Fitting a minibinder to Nodulation protein D 1

How can a small protein grip a surface where greasy side chains lie among charged groups and exposed backbone? Covering hydrocarbon is favorable, but stripping water from a polar group is costly unless it finds a new partner. That is the problem posed by this site on Nodulation protein D 1 from Actinomycetes. Every structure and binding effect described here comes from computation, not measurement.

Target sequence: MEVGDQVNRDELYRLDLNLLLAFDALMAESSVTRAAERMSIGQPAMSASLARLRKFFDDPLLVRQGRSLAPTNRALELVAPIREALDGLESTIRAGREFDPTTSSRTFTVMASDYVLLMFLGPLLSDLRREAPHVRFEIFPVTRDAAPSVVRSQLDLLIYPDELVEDEPLVRSRMLFTDRLVCAVARDHPDVGDVMTEHQFRTLPSVSFSSSSTATISDMRLQQVGYERPLAIEAQSFVVQPLLLPGTTMMALLPERLARYFESRISLRLMEPPVELSPLREAAFWSARADADPAHRWLRRRMVEAAARMESIHQSE

Starting binder, 66 residues: MDKEQIKQIKMLFKMKKKLLIELIEKVLKDDPELKKAILKYIKISFEQIMKDLEKLFKEQEEKEKK

Predicted starting complex, target first:
């Protein structure tokens, strides 16, 4: 009588660890040559592994799409489960290993906006340099693939607005800090006085962050309250936005911490928006597989401590 | 808008880019990976801004010829 789950040990005997590692490399690189390099094996060996994977899963897995390879739908469905299994084995191997920040050369991979990099990670990494002199960080700009990269365990840490990441069973999250949105204009703006009026807020040309891959948090806040500002310039950097304002009649809606950082360095004025806007909430996101990783736990603890200090300073002002 | 005004606008944005890069280089001199990531954001953003300005200049130039 067959078991209802359709899985048995005979199928597992035919699927070795090296085949799973080859699958993971092939999906990550979408190239047999680059996948072979990643695993430090010859291209003929990787091609043989792909052929065995095709036979085992009864699917091409990678197909030609123009001049490159692309995963099939079946392969895409297999990416997360296979990576989860590999992560579980890795965690088992790492279990019982101690982490010493003074001697570790662990590299962490991080995605965050330039706002987060400047206002949060910069101070944190400066503090960590004494405690963990050999720990390294590889930092990447946020792309539309940010949340999926956490799910695929291709990223140690994503720091991002919590409402822009959908709930996922394999993703953990921790609230880090909040920020307000404020209006910024040139210090010598000809028309704006001490208060931004609702008419000015609606009619002034604006600078906003834009990415071909993501909506901006400020645009989402304005859409939620039914406002649409005239757009003059789109910037693909939060850090660029305040710099564009001097010498213009433009306005920007900026995170307050960023705005105040630049207020002391360039000729800006900050003022309250004439409408209530929900706060920006920045959170950390990581794979559930990293929960038991002592190095990752150390980093998470230090992030929480840094966020608490950042919030304490902001509130005492 | 004449050629001199357009030239002045382009020069202003090039100077703004230079000043921002110099600030980031100074502030983050001890954090090379962080500096590299922020500078990448800045450079990509200014490349797009300059493309948008060139497009607007060409569109206005075409209108004036017609």
């Amino acid at each position: 009588m067959e078991v209802g789950d359709q899985v048995n040990r005979d199928e597992l005997y035919r699927l070795d660890l090296n085949l799973l590692l080859a699958f993971d490399a092939l999906m990550a690189e979408s190239s047999v040559t680059r996948a072979a390099e990643r695993m430090s094996i010859g291209q003929p060996a990787m091609s043989a592994s792909l052929a065995r994977l095709r036979k085992f899963f009864d699917d091409p897995l990678l197909v030609r799409q123009g001049r490159s390879l692309a995963p099939t739908n079946r392969a895409l469905e297999l990416v997360a489960p296979i990576r989860e299994a590999l992560d579980g084995l890795e965690s088992t191997i790492r279990a019982g290993r101690e982490f010493d920040p003074t001697t570790s050369s662990r590299t962490f991979t991080v995605m965050a906006s330039d706002y987060v990099l400047l206002m949060f990670l910069g101070p944190l990494l400066s503090d960590l340099r004494r405690e963990a002199p050999h720990v390294r960080f590889e930092i990447f700009p946020v792309t539309r693939d940010a949340a999926p990269s956490v799910v695929r365990s291709q990223l140690d840490l994503l720091i991002y607005p919590d409402e822009l990441v959908e709930d996922e069973p394999l993703v953990r999250s921790r609230m880090l800090f909040t920020d307000r949105l404020v209006c910024a204009v040139a210090r010598d703006h000809p028309d704006v006085g001490d208060v931004m009026t609702e008419h000015q807020f609606r009619t002034l040309p604006s600078v906003s962050f834009s990415s071909s891959s993501t909506a901006t948090i400020s645009d989402m806040r304005l859409q939620q309250v039914g406002y649409e500002r005239p757009l003059a310039i789109e910037a693909q950097s939060f850090v660029v936005q305040p710099l564009l304002l001097p010498g213009t009649t433009m306005m920007a809606l900026l995170p307050e911490r960023l705005a105040r950082y630049f207020e002391s360095r360039i000729s800006l004025r900050l003022m309250e928006p004439p409408v209530e806007l929900s706060p920006l909430r920045e959170a950390a996101f990581w794979s559930a597989r990293a929960d038991a990783d002592p190095a990752h736990r150390w980093l998470r603890r230090r992030m929480v401590e840094a966020a608490a200090r950042m919030e304490s300073i902001h509130q005492s002002e | 808008m004449d050629k001199e005004q357009i030239k002045q606008i382009k020069m202003l944005f090039k100077m703004k880019k230079k000043l921002l890069i110099e600030l980031i280089e100074k502030v983050l001199k001890d954090d090379p990976e962080l500096k590299k990531a922020i500078l990448k954001y800045i450079k990509i953003s200014f490349e797009q801004i300059m493309k948008d300005l060139e497009k607007l200049f060409k569109e206005q130039e075409e209108k004036e010829k017609k």

Each trial alters the running best, initially the starting binder, and is compared with it. All replacements are in the binder.

Q: Binder Ile49, in the second helix, rests against target Ile233 and Leu244. What does I49R do?

A: It is expected to hurt badly, and no reliable bound arrangement emerges. Arginine probably brings an unpaired charge into a greasy patch. Ile49 stays.

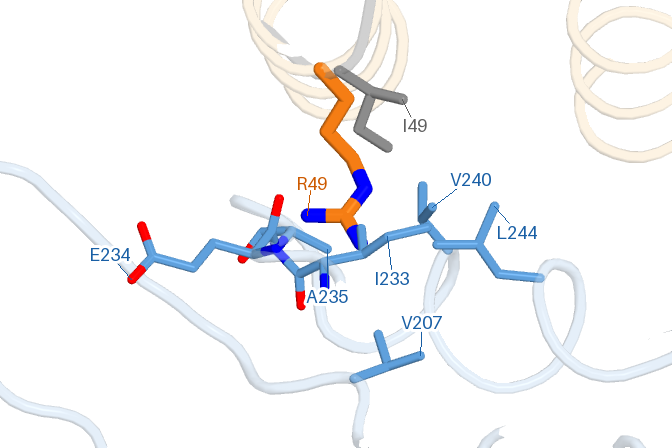
I49R, overlaid on the earlier pose near target Ile233 and Leu244, with the old side chain gray, the new one orange and target residues blue. Only one of the repeated predictions is pictured each time, with dashes for its possible hydrogen bonds; only those that persist from model to model count as bonds in the text.

Q: Binder Asp31, in the loop, forms a salt bridge with target Arg129, while Ile38, in the second helix, contacts target Leu117 and Leu118. How does D31E+I38Y fare?

A: The modelled interaction gets much weaker, and the binder's placement becomes uncertain. Longer glutamate might misalign the bridge, or tyrosine might crowd the leucines; the effects cannot be separated. Neither is kept.

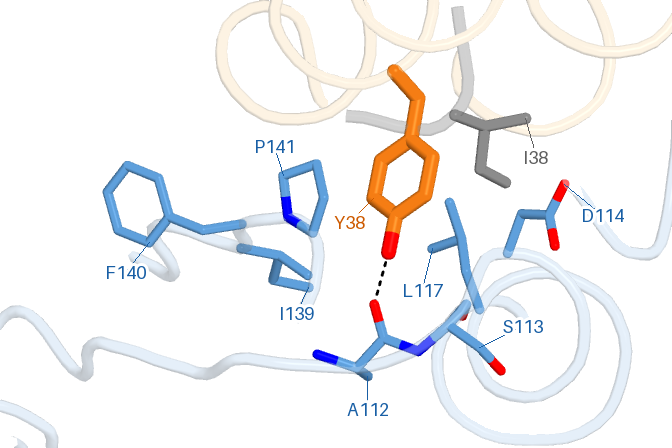
I38Y near target Asp114, Leu117 and Ile139.

Q: Binder Glu25, in the first helix, has no lasting target contact, and Glu33, in the second, grazes target Phe137, Glu138 and Ile139. What follows from E25K+E33W?

A: The pair is expected to help and enters the running best. Trp33 lies against target Leu117, Leu125 and Ile139, while Lys25 remains unengaged. Elsewhere, binder Leu28 gains contact with target Leu118, and binder Ala37 and Lys40 lose their contacts. Covering hydrocarbon with a broad ring is a plausible benefit, though this trial isolates neither replacement.

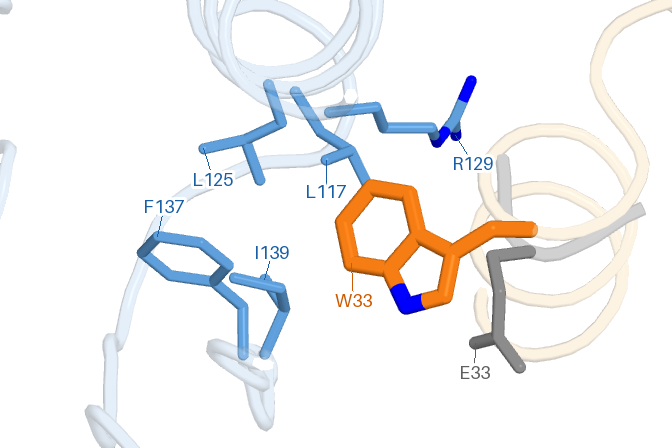
E33W among target Leu117, Leu125 and Ile139, with the old binder overlaid on the new pose.

Q: Binder Val27, in the first helix, touches target Tyr261 and Arg265. What about V27R?

A: A much weaker interaction is predicted, so it is dropped. Arg27 touches target Tyr261 and Leu118 and hydrogen-bonds to the latter's backbone, but leaves Arg265. That bond probably cannot repay placing a positive charge near another.

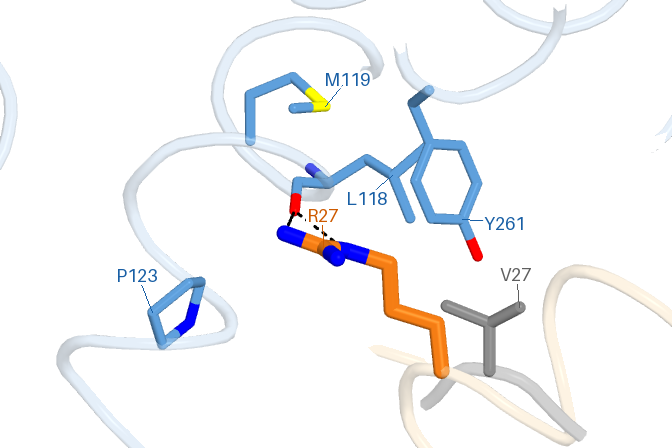
V27R near target Leu118 and Tyr261, with the old binder overlaid on the new pose.

Q: Binder Gln48, in the second helix, leans on target Gln236. What is the effect of Q48R?

A: The modelled interaction weakens, and Gln48 remains. Arginine only brushes target Ser212 and Gln236, apparently giving up a close fit without finding a charged partner.

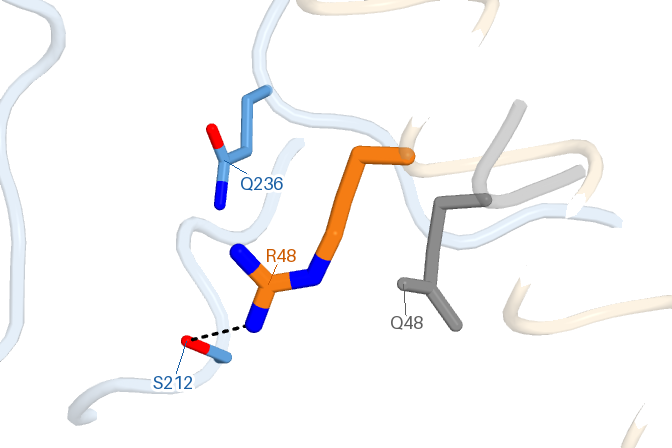
Q48R beside target Ser212 and Gln236.

Q: With binder Val27 still against target Tyr261 and Arg265, what does V27L do?

A: The modelled interaction gets stronger, and Leu27 joins the running best. Its partners are the same, so its extra reach may simply fit better against the tyrosine ring and the arginine's hydrocarbon stem.

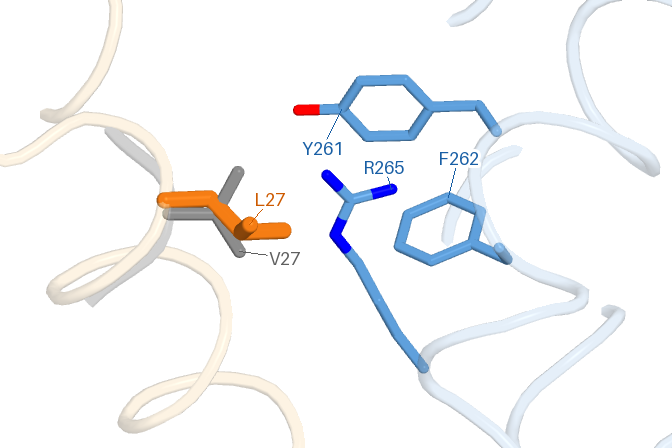
V27L beside target Tyr261, Phe262 and Arg265.

Q: Binder Leu34, in the second helix, sits against target Leu117 and Gly122. How does L34F fare?

A: It is expected to hurt greatly and is discarded. No dependable pose is found. Glycine lets the leucine approach the target's helix closely, and a rigid ring may not fit that space.

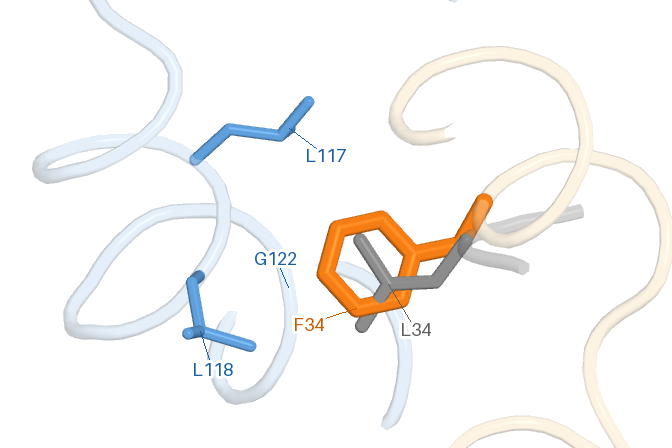
L34F near target Leu117, Leu118 and Gly122.

Q: In the first helix, binder Leu20 contacts target Val239, Val240 and Leu243, and Leu27 contacts target Tyr261 and Arg265. What comes of L20F+L27K?

A: Predicted binding falls sharply, and neither is retained. Phe20 loses Val240, and binder Lys16 loses its hold on target Leu243. Lys27 still touches Tyr261 but puts its positive charge near Arg265. Both repulsion and crowding could contribute.

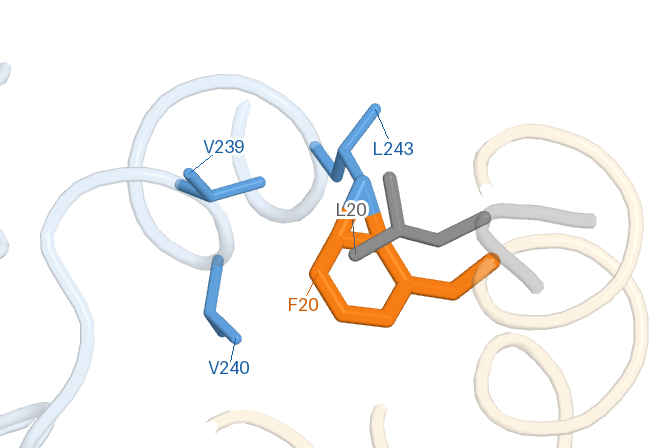
L20F beside target Val239, Val240 and Leu243.

Q: Binder Leu28, in the first helix, meets target Leu118. What happens with L28Y?

A: The modelled interaction becomes far weaker, with no trustworthy placement of the binder. Tyrosine may be too bulky here, or its hydroxyl may lack a partner. Leu28 stays.

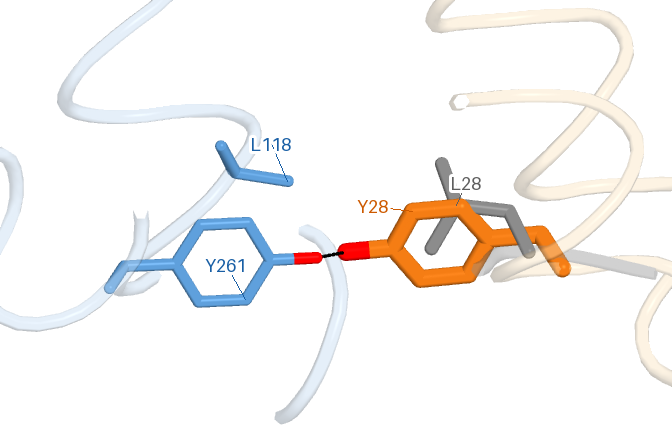
L28Y near target Leu118 and Tyr261.

Q: Binder Leu34 lies against target Leu117 and Gly122. What does L34A do?

A: This is expected to hurt considerably and is set aside. Alanine scarcely reaches Leu117 and loses Gly122, probably leaving a gap. Together with the phenylalanine result, this suggests a space suited to leucine's size and shape.

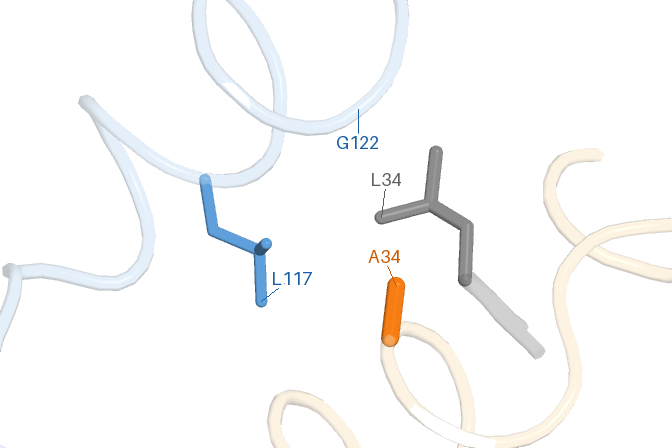
L34A beside target Leu117 and Gly122.

Q: Binder Leu34 contacts target Leu117 and Gly122, and binder Ile49 now contacts just target Ile233. How does L34D+I49S fare?

A: A large loss is predicted, and the bound arrangement is unresolved. Both replacements put small polar groups where hydrocarbon met hydrocarbon, so either could be responsible. The running best is unchanged.

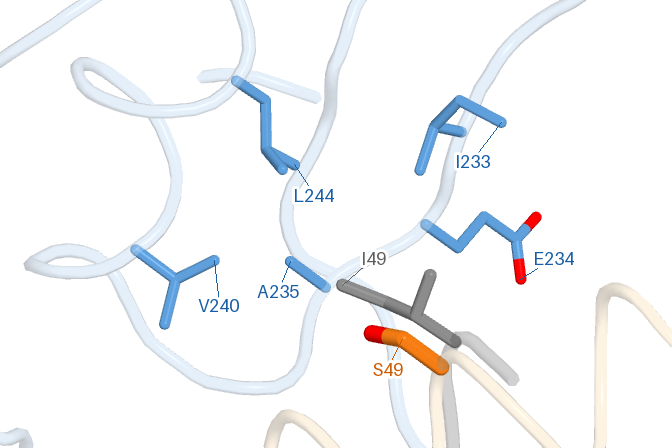
I49S, overlaid on the earlier pose near target Ile233, Ala235 and Leu244.

Q: Binder Trp33 covers target Leu117, Leu125, Phe137 and Ile139. What follows from W33Y?

A: The modelled interaction gets much weaker, so tryptophan stays. Tyrosine keeps Leu125 and Phe137 and hydrogen-bonds to the Phe137 backbone, but loses Leu117 and Ile139. Broad nonpolar coverage seems to matter more than the added bond.

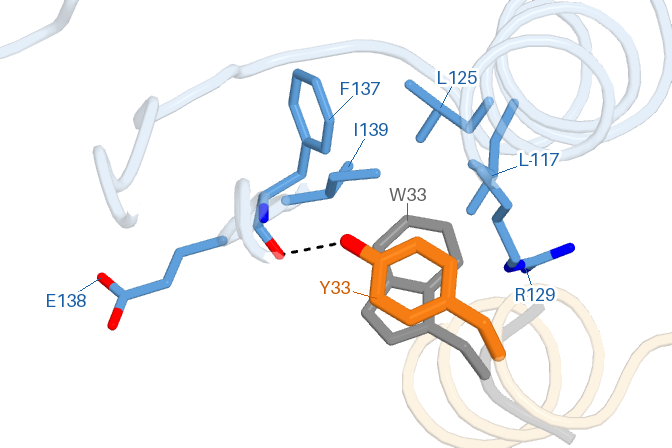
W33Y among target Leu117, Leu125, Phe137 and Ile139.

Q: Binder Leu27 rests against target Tyr261 and Arg265. What is the effect of L27S?

A: It is expected to hurt and is not adopted. Serine hydrogen-bonds to Arg265 but gives up Tyr261. As with valine and the charged variants, the likely lesson is that an uncharged side chain with good nonpolar reach fits best.

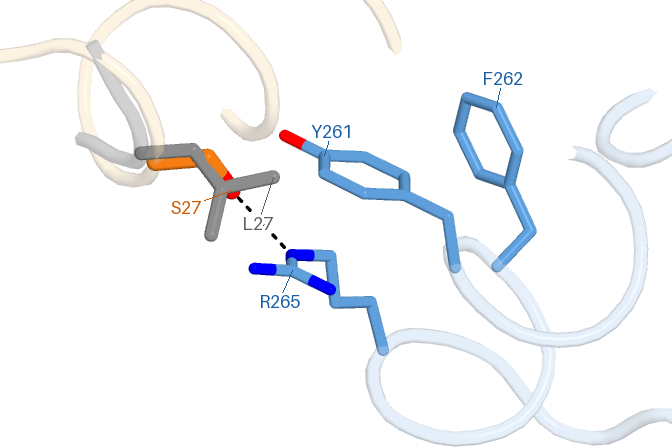
L27S beside target Tyr261, Phe262 and Arg265.

Q: Binder Leu20 touches target Val239, Val240 and Leu243, and binder Ile38 touches target Asp114, Leu117 and Leu118. What about L20F+I38T?

A: The modelled interaction weakens, and both are dropped. Phe20 trades the valines for target Leu244, while Thr38 only skims Leu117 and Leu118. Lost packing at position 38 or added bulk at 20 could explain it.

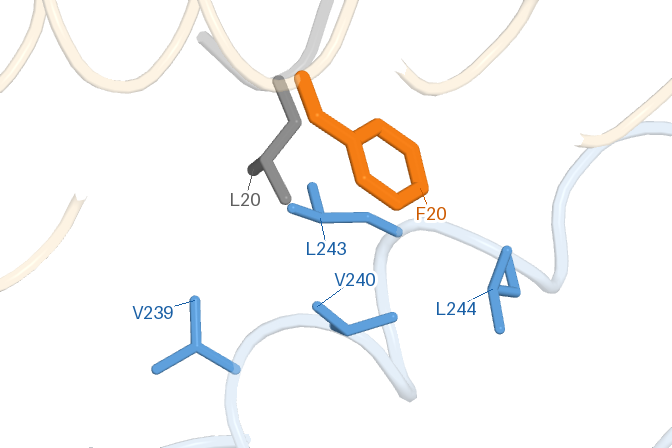
L20F near target Val239, Val240, Leu243 and Leu244.

Q: Binder Leu20 still contacts target Val239, Val240 and Leu243. What does L20S do?

A: It is expected to help and is carried into the running best. Serine touches only Leu243, and binder Lys16 moves a hydrogen bond from the backbone of target Leu243 to that of Leu244. The contacts do not clearly explain the gain, though a smaller residue may let the helix settle better.

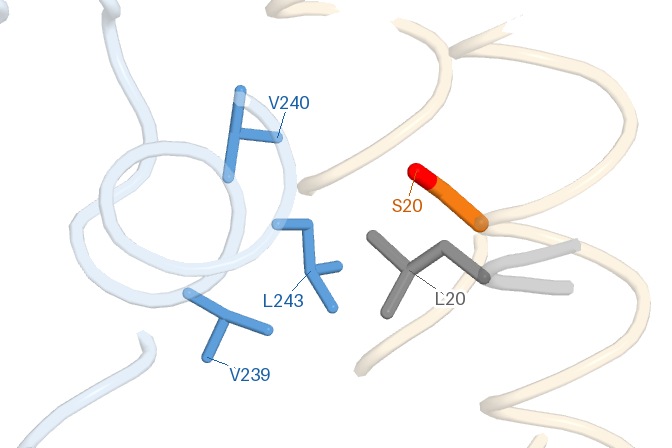
L20S beside target Val239, Val240 and Leu243.

The overall best design carries L20S+E25K+V27L+E33W. Its modelled interaction is far stronger than the starting binder's, and its interface is predicted with confidence.

Final binder: MDKEQIKQIKMLFKMKKKLSIELIKKLLKDDPWLKKAILKYIKISFEQIMKDLEKLFKEQEEKEKK

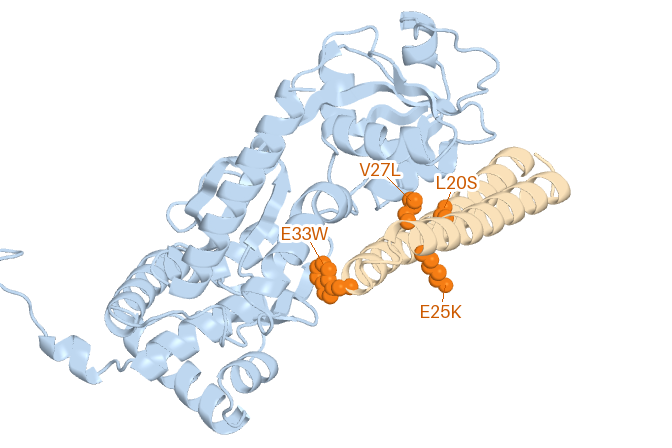
The whole final complex, with the target pale blue, the binder pale orange and side chains that differ from the start as orange spheres.

What does this target want from a binder? The predictions favor fitted nonpolar side chains: binder Trp33 across target Leu117, Leu125 and Ile139, Leu34 against Leu117 and Gly122, Leu28 against Leu118, Leu27 beside Arg265, and Ile49 against Ile233. They also favor small serine over leucine at binder position 20, and glutamine over arginine at 48.

Other modelled contacts were never tested individually. Binder Phe13, Ile38, Ile42 and Phe46 add nonpolar packing, Asp31 pairs with target Arg129, and Lys16, Tyr41 and Ser45 hydrogen-bond to target backbone.

The predictions argue against positive charge at binder positions 27 and 49, aromatic rings at 28 and 34, shrinking 33 or 34, and trading nonpolar coverage for a hydrogen bond at 27 or 33.